# Side-chain swaps in a minibinder against FliJ

The target was the flagellar protein FliJ from Duganella.

Target sequence: MGARQFQYPLQPIAAQRQWALDALLLELNECNQALAQRHSECQAAREQVAQLTAAWREQALRGTALRADQHALWSGYLLDCRQRQANLEQALASLQEARDGLVEQVSVAQRALDAMDKHRVGLQREFVKAGLSAEFKSADDQWGVLQTIRSRDGD

Starting binder sequence: SRRRRRRLLRRAWEANRAAAEAARRMIRSLEESGGEEEIHGYTLSELRAMLDENLAKMESIERWLEEN

This is the structural model for those sequences.
């Protein structure tokens, strides 16, 4: 048994499965980065709405009269900020759903790769076993020949 | 970046092509065997599903590369 090497017959398929997992992990990383940015934007939008609400309440408590057009500007601006906050929260929820889907796909792909690795190890074990069996048979054949030669020489 | 993604997708395309070629060889071997139901633990149905999946991914990658 010279330098014979085990070659996994499904290696091209295993390689494709590894590339698919790597691609999913890249997508998951990009999704996590987008989530972090969207989370920060949502937090900032919440803080802006809170700040505007507090400022408007403080102005009212001081008793300073606002003209009708000034009140409309405050109300309109606060409504716009609340709408922006709501839109960002919905976008964040959608990204979280997409992330959950990617995590599931990664889990499935990893299990498929693990199954292929177990298959490869099993085939490799049988390859080694077949090589050892051939060596034992060759040694037995040589021992038998030597015993035959010694018997014929024993006069 | 778009250049890095393009390069990765070309390599993914090549991996899918090699897997499709391997699946085709195993399908042919089963069809020529005259009675074997599996090769390396995969049925003909499973191999055909794998081939179809690889071809679909190649088409999707080609579409993205044309658009980007």
């Amino acid at each position: 048994m010279g330098a014979r090497q085990f070659q996994y017959p499904l290696q091209p398929i295993a390689a494709q499965r590894q590339w698919a997992l790597d691609a999913l992990l890249l997508e998951l990383n990009e999704c996590n980065q987008a989530l972090a940015q969207r989370h920060s934007e949502c937090q900032a939008a919440r803080e802006q709405v809170a700040q505007l609400t507090a400022a408007w309440r403080e102005q009212a408590l001081r008793g300073t009269a606002l003209r009708a057009d000034q009140h409309a500007l405050w109300s309109g601006y606060l409504l716009d900020c609340r709408q922006r906050q709501a839109n960002l929260e919905q976008a964040l929820a959608s990204l979280q759903e997409a992330r959950d889907g990617l995590v599931e796909q990664v889990s499935v792909a990893q299990r498929a790769l693990d199954a292929m690795d177990k298959h490869r190890v099993g085939l490799q074990r049988e390859f080694v076993k077949a090589g050892l069996s051939a060596e034992f048979k060759s040694a037995d054949d040589q021992w038998g020949v030597l015993q035959t030669i010694r018997s014929r020489d024993g006069d | 970046s778009r250049r890095r993604r393009r390069r990765l997708l070309r390599r993914a395309w090549e991996a899918n092509r090699a897997a499709a070629e391997a699946a085709r060889r195993m399908i042919r071997s089963l069809e020529e065997s005259g009675g074997e139901e599996e090769i390396h633990g995969y049925t003909l149905s499973e191999l055909r599903a794998m081939l179809d999946e690889n071809l679909a991914k190649m088409e999707s990658i080609e579409r993205w590369l044309e658009e980007n």

All structures here were generated by computer, and every effect on binding was predicted from those models rather than measured.

## Single positions along the binder's helices

The first mutant carried A15G, in the binder's first helix. The starting design, which served as the working design, had no reliable placement on the target, so A15 had no known partner. Computed binding went down, and the mutant could not be placed either. Glycine removes a methyl group and makes a helix more flexible, and either change may have been costly here.

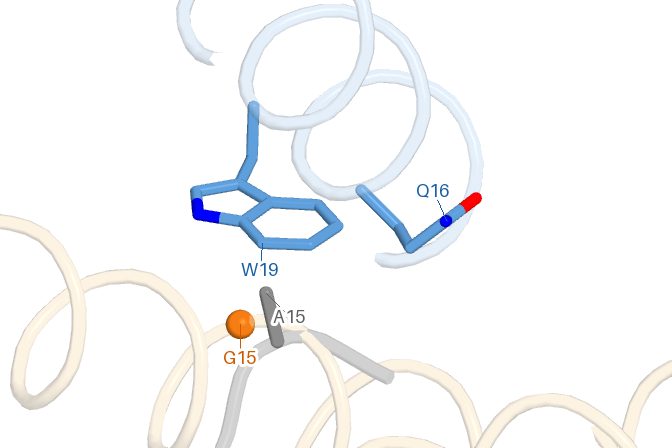
The A15G swap near target Q16 and W19, with the old side chain in gray, the new one in orange and target residues in blue. Only one of the repeated predictions is pictured each time, with dashes for its possible hydrogen bonds; the description keeps to bonds found in a majority of the models.

R5K exchanged one positive side chain for another near the start of the same helix, where the arginine had no established contact. Predicted binding was essentially unchanged, and the swap was not kept. K5 made no consistent contact with the target, and a lysine probably preserved whatever the charge contributed.

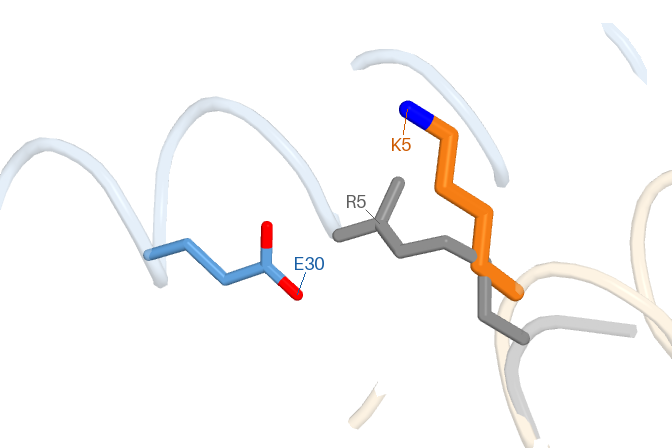
The R5K swap, shown with target E30.

A19N put a polar amide in the middle of the first helix, replacing an alanine whose partners were unknown. This mutant came out behind in the prediction. Its position on the target remained uncertain. Asparagine is both larger than alanine and less suited to a helix, which may account for the loss.

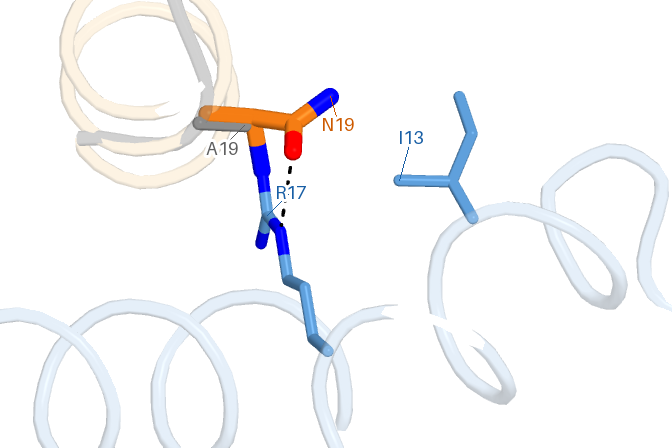
The A19N swap with target I13 and R17, the old binder overlaid on the new pose.

Further along that helix, M26G removed the whole side chain of a methionine with no assigned contacts. The predicted effect was negative. No dependable binding arrangement emerged, but the result suggested that position 26 benefits from a nonpolar side chain, for the binder's own fold or for the interface.

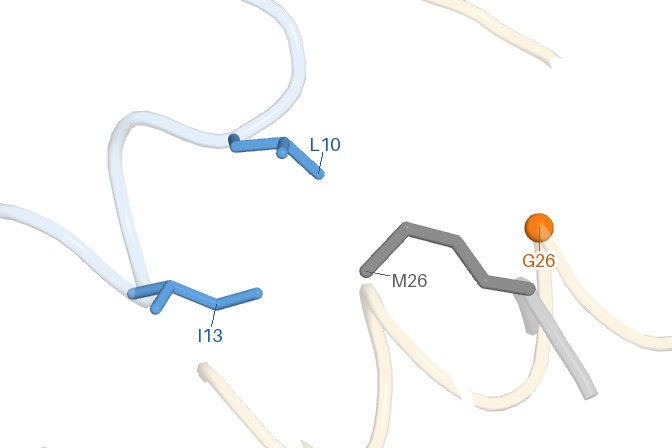
The M26G swap, shown with target L10 and I13.

In the second helix, E53Q neutralized a glutamate that had not been tied to any target residue. Computed binding stayed about level, and E53 was retained. The complex was still poorly defined, and nothing indicated that the negative charge mattered in this design.

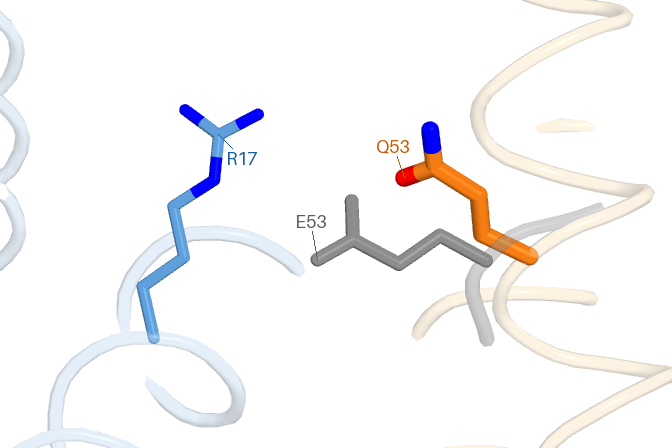
The E53Q swap, shown with target R17.

R5Y returned to position 5, replacing the arginine, still without a known partner, with an aromatic ring. The swap was predicted to diminish binding. The model gave no trustworthy contacts for Y5. Since lysine had been tolerated, this position may prefer a flexible, positively charged side chain.

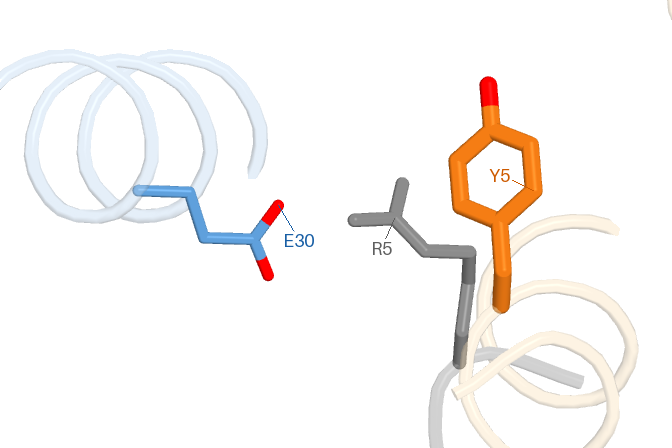
The R5Y swap, shown with target E30.

Next door, R4N shortened and neutralized another arginine with no defined contact. The prediction hardly moved, so the working design stayed as it was. N4 did not engage the target in any steady way, consistent with a position that contributes little to the interface.

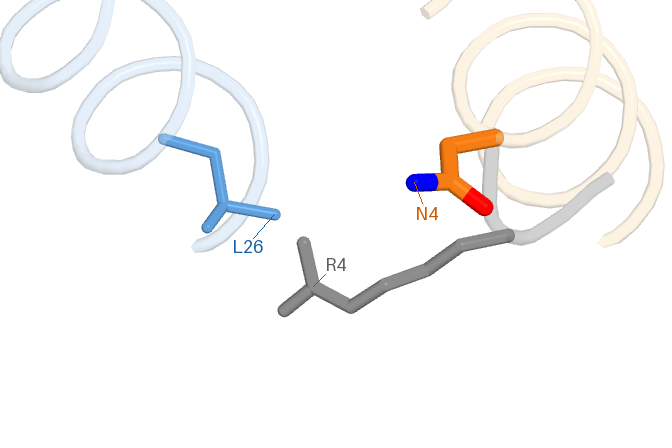
The R4N swap, shown with target L26.

A19P placed a proline in the first helix, at the alanine whose contacts were still unresolved. Predicted binding was reduced, and the mutant found no convincing position on the target. Proline lacks the backbone NH that a helix needs for hydrogen bonding. Together with A19N, this suggested that position 19 suits a small residue that favors a helix.

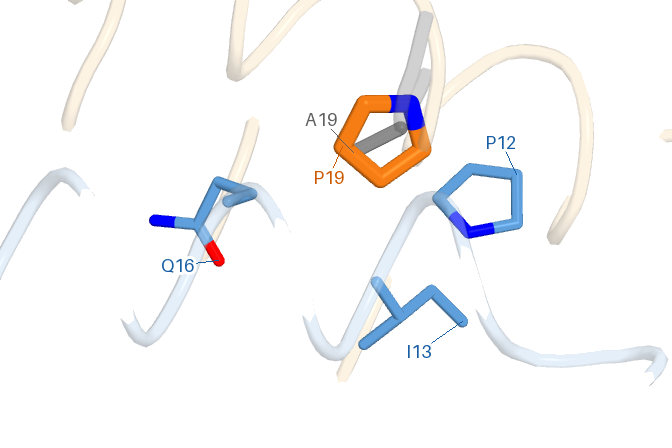
The A19P swap, shown with target P12, I13 and Q16.

## Paired positions in the helices and the loop

A19L and A22Y together enlarged two alanines about one turn apart on the first helix, neither with an established partner. The pair came out behind the working design in the prediction. The complex remained uncertain. Added bulk on this face may have obstructed a close approach, although the loss could not be assigned to either swap.

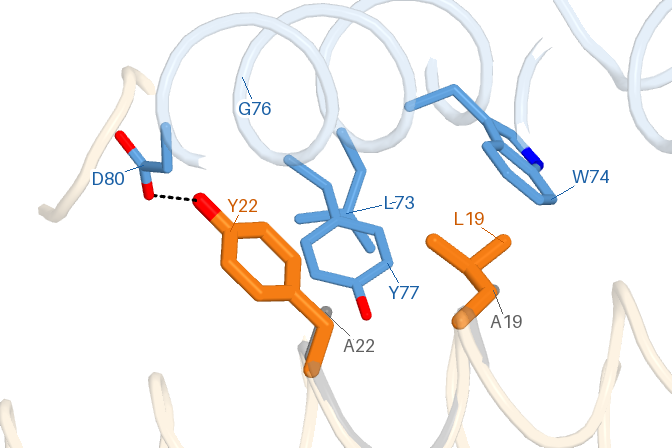
The A19L and A22Y swaps with target L73, W74, Y77 and D80, the old binder overlaid on the new pose.

The next mutant combined L8R, which added a charge to the first helix, with K57M, which removed one from the second. Neither old residue could be matched to a target contact. Computed binding fell. With no reliable model of the complex and two simultaneous changes, the cause stayed open.

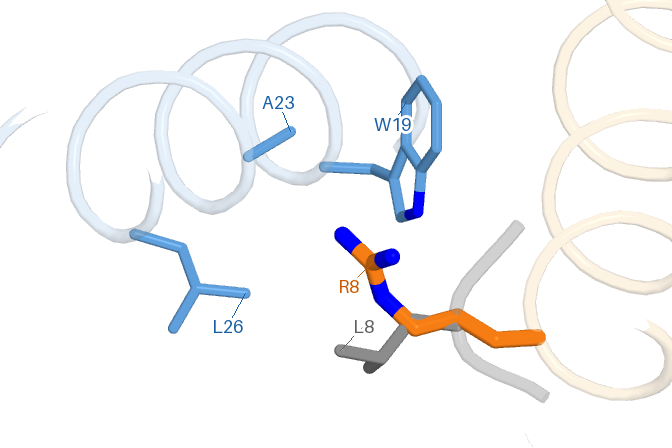
The L8R swap from the L8R and K57M mutant, shown with target W19, A23 and L26.

A18F in the first helix was paired with H40I in the loop between the helices, again at positions without known partners. The predicted effect of these two hydrophobic replacements was negative. The binder still had no settled placement, so no contacts explained the result. Simply adding nonpolar surface was not enough.

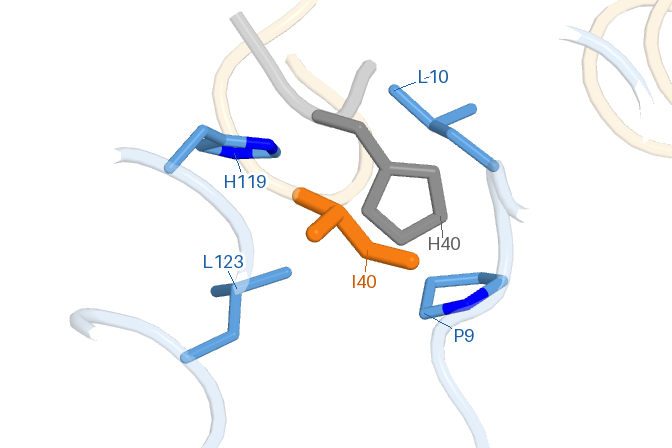
The H40I swap from the A18F and H40I mutant, shown with target P9, L10, H119 and L123.

N16S and M26L changed two residues of the first helix that had no assigned contacts, making one smaller and the other branched. Predicted binding was improved, and this mutant became the working design. The binder now had a defined position, with its S16 grazing target Q16 and its L26 resting against target L10. Leucine against leucine is a natural hydrophobic match, and serine may have left more room beside Q16. Neither swap was tested alone, so the credit belonged to the pair.

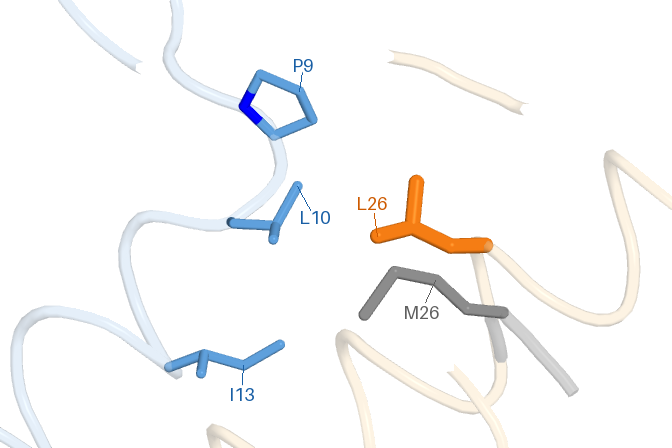
The M26L swap from the N16S and M26L mutant, shown with target P9, L10 and I13.

## The face toward target W19 and Q16

L8F introduced an aromatic ring in the first helix, where the leucine only brushed target W19. Computed binding went up, and F8 was carried forward. The phenylalanine lay against both W19 and A23 of the target. Its broad, flat ring probably covered the tryptophan and the neighboring small side chain better than leucine could.

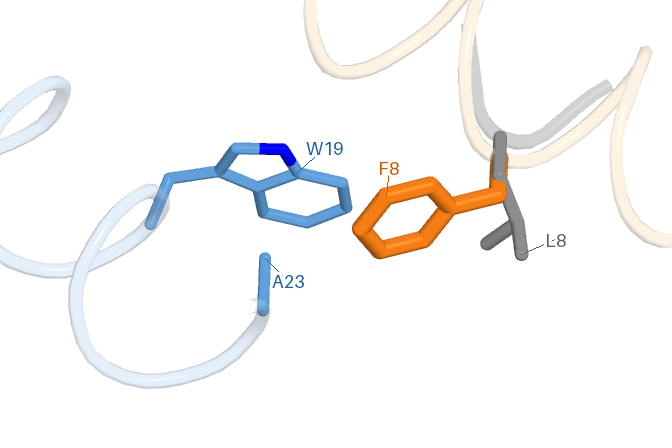
The L8F swap, shown with target W19 and A23.

K57M was then tested alone, replacing a second-helix lysine that lightly touched target Q16 and A20. Predicted binding was reduced, and the lysine stayed. M57 had no persistent target contact, and binder A22 also lost its packing against target I13. The lysine may have helped to hold the binder in position despite its light contacts. This swap could also have contributed to the earlier result with L8R.

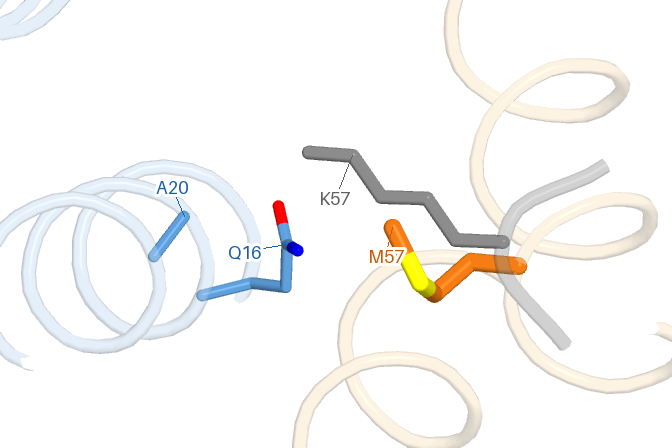
The K57M swap, shown with target Q16 and A20.

A12G removed the methyl group of a first-helix alanine that sat against target W19. The swap was predicted to boost binding greatly, and it joined the working design. G12 itself only skimmed W19, but binder F8 gained a backbone hydrogen bond to that residue and new packing against target D22 and L26. In the binder's loop, H40 lost contact with target L123 and Y42 with target H119.

The methyl group had probably acted as a spacer, and removing it may have let the helix settle closer around the tryptophan. Glycine had lowered predicted binding at position 15, so its benefit here seemed specific to this spot.

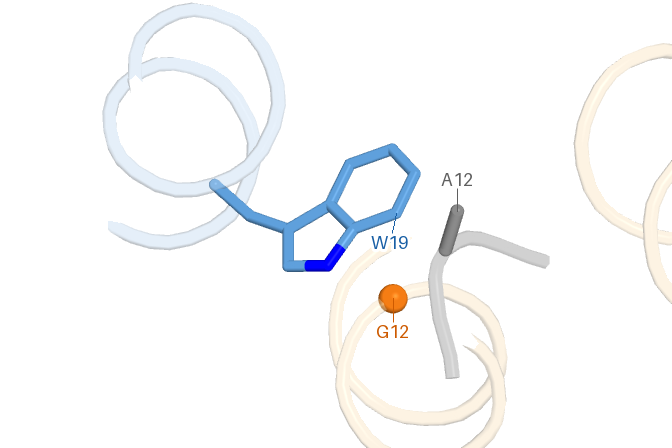
The A12G swap, shown with target W19.

G12K put a long, charged side chain at the same position, where the glycine made only glancing contact with target W19. Computed binding dropped sharply, and G12 was retained. The binder no longer had a credible placement on the target. The order of preference, glycine over alanine over lysine, fitted the idea that W19 leaves almost no room for a side chain here.

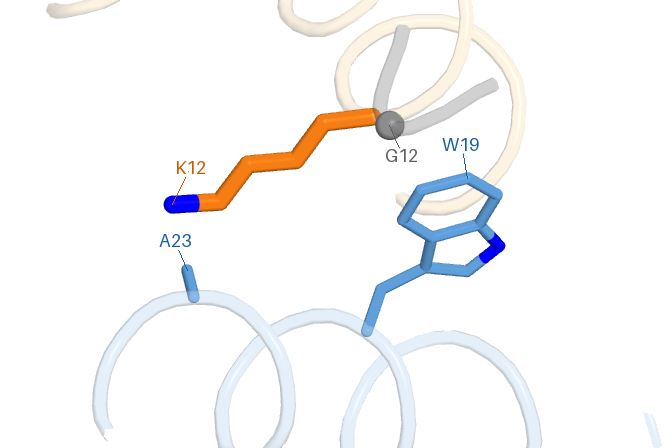
The G12K swap, shown with target W19 and A23.

One turn along the helix, S16I replaced the serine that just reached target Q16 with a larger, branched hydrophobic residue. This mutant came out far behind in the prediction and was dropped. I16 did press against target Q16 and W19, but the binder shifted. Binder A15 lost its packing with target Q16, A22 with target I13, and K57 with target W19. The isoleucine probably wedged the surfaces apart, gaining local contact at the expense of the wider fit.

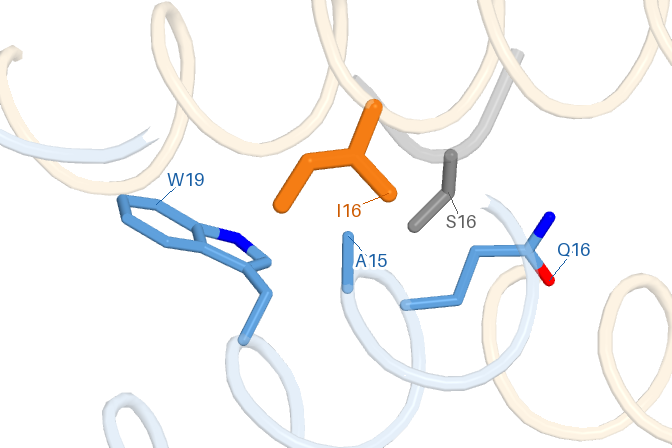
The S16I swap with target A15, Q16 and W19, the old binder overlaid on the new pose.

## The loop and the second helix

H40P changed the loop histidine, which nestled against target P9, L10 and H119. Predicted binding was about the same, and H40 stayed in the working design. P40 formed a backbone hydrogen bond to target H119 and leaned on target L123. Elsewhere, binder L26 gained contact with target P9 and binder Y42 with target H119, while binder A22 lost target I13. The loop appeared to have traded one set of contacts for another of similar value.

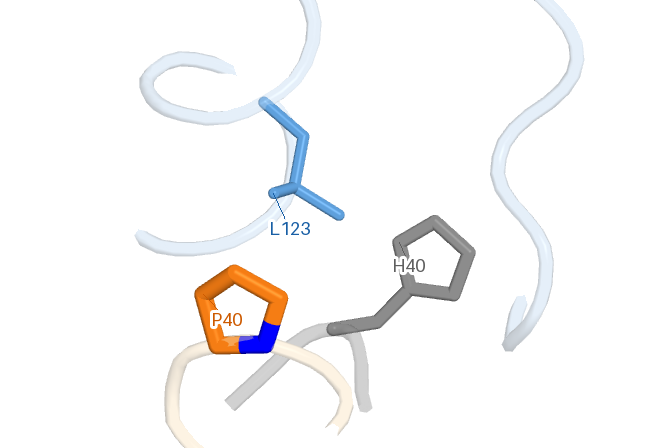
The H40P swap, shown with target L123.

N54P placed a proline in the second helix, at an asparagine that lay against target Q16. The prediction showed no clear change, and the swap was not adopted. P54 kept only a light touch on Q16. Binder M50 moved from target I13 to L10, binder H40 moved from target L10 to L123, and binder Y42 gained target H119. These rearrangements may have offset the reduced contact, but they did not explain why a proline was tolerated within a helix.

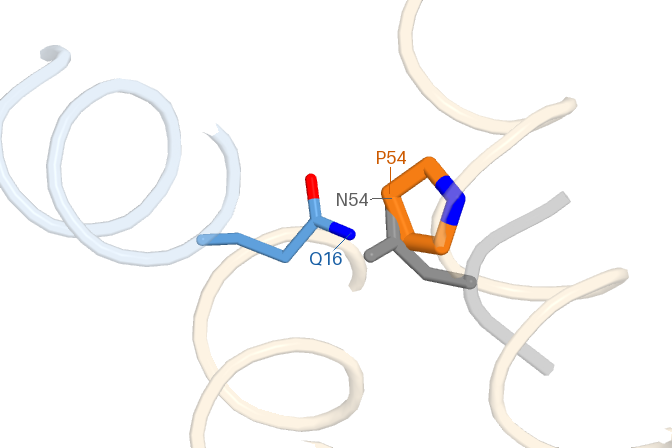
The N54P swap, shown with target Q16.

## The interface as a whole

The best design carried L8F, A12G, N16S and M26L. Its predicted binding was far better than that of the starting design, and its interface was modelled with confidence.

Final binder sequence: SRRRRRRFLRRGWEASRAAAEAARRLIRSLEESGGEEEIHGYTLSELRAMLDENLAKMESIERWLEEN

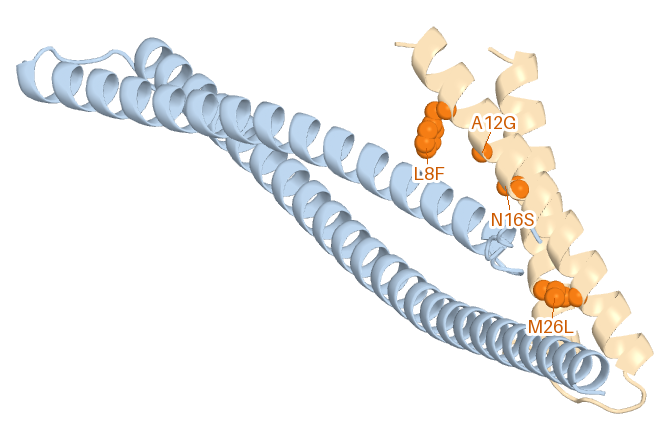
The whole final complex, with the target in pale blue, the binder in pale orange and the side chains that differ from the start as orange spheres.

The predictions favored a binder that fits closely around target W19. Binder F8 covered that tryptophan, made a backbone hydrogen bond to it and extended over target D22, A23 and L26. Binder L9, K57 and I61 also lay against W19. The clearest preferences here were an aromatic ring at binder position 8 and glycine at position 12, with lysine preferred to methionine at position 57.

Along the middle of the first helix, the predictions favored small side chains. Binder A15 met target Q16, A19 met target I13 and Q16, and A22 met target P12 and I13, while serine suited position 16 much better than isoleucine. From the second helix, M50 contacted target I13 and N54 contacted target Q16.

At the other end of the site, a nonpolar side chain was favored at binder position 26, where leucine met target L10. In the loop, binder Y42 also rested on target L10 and hydrogen-bonded to target R17, while binder H40 lay against target P9, L10 and H119. Positions 40 and 54 each accepted proline with no predicted gain.

The predictions argued most strongly against bulk at binder positions 12 and 16. In the starting design they also disfavored glycine at 15 or 26, asparagine or proline at 19, and tyrosine at 5. Overall, they favored a flat helical face that leaves room for target W19 and Q16, with larger hydrophobic side chains at either end.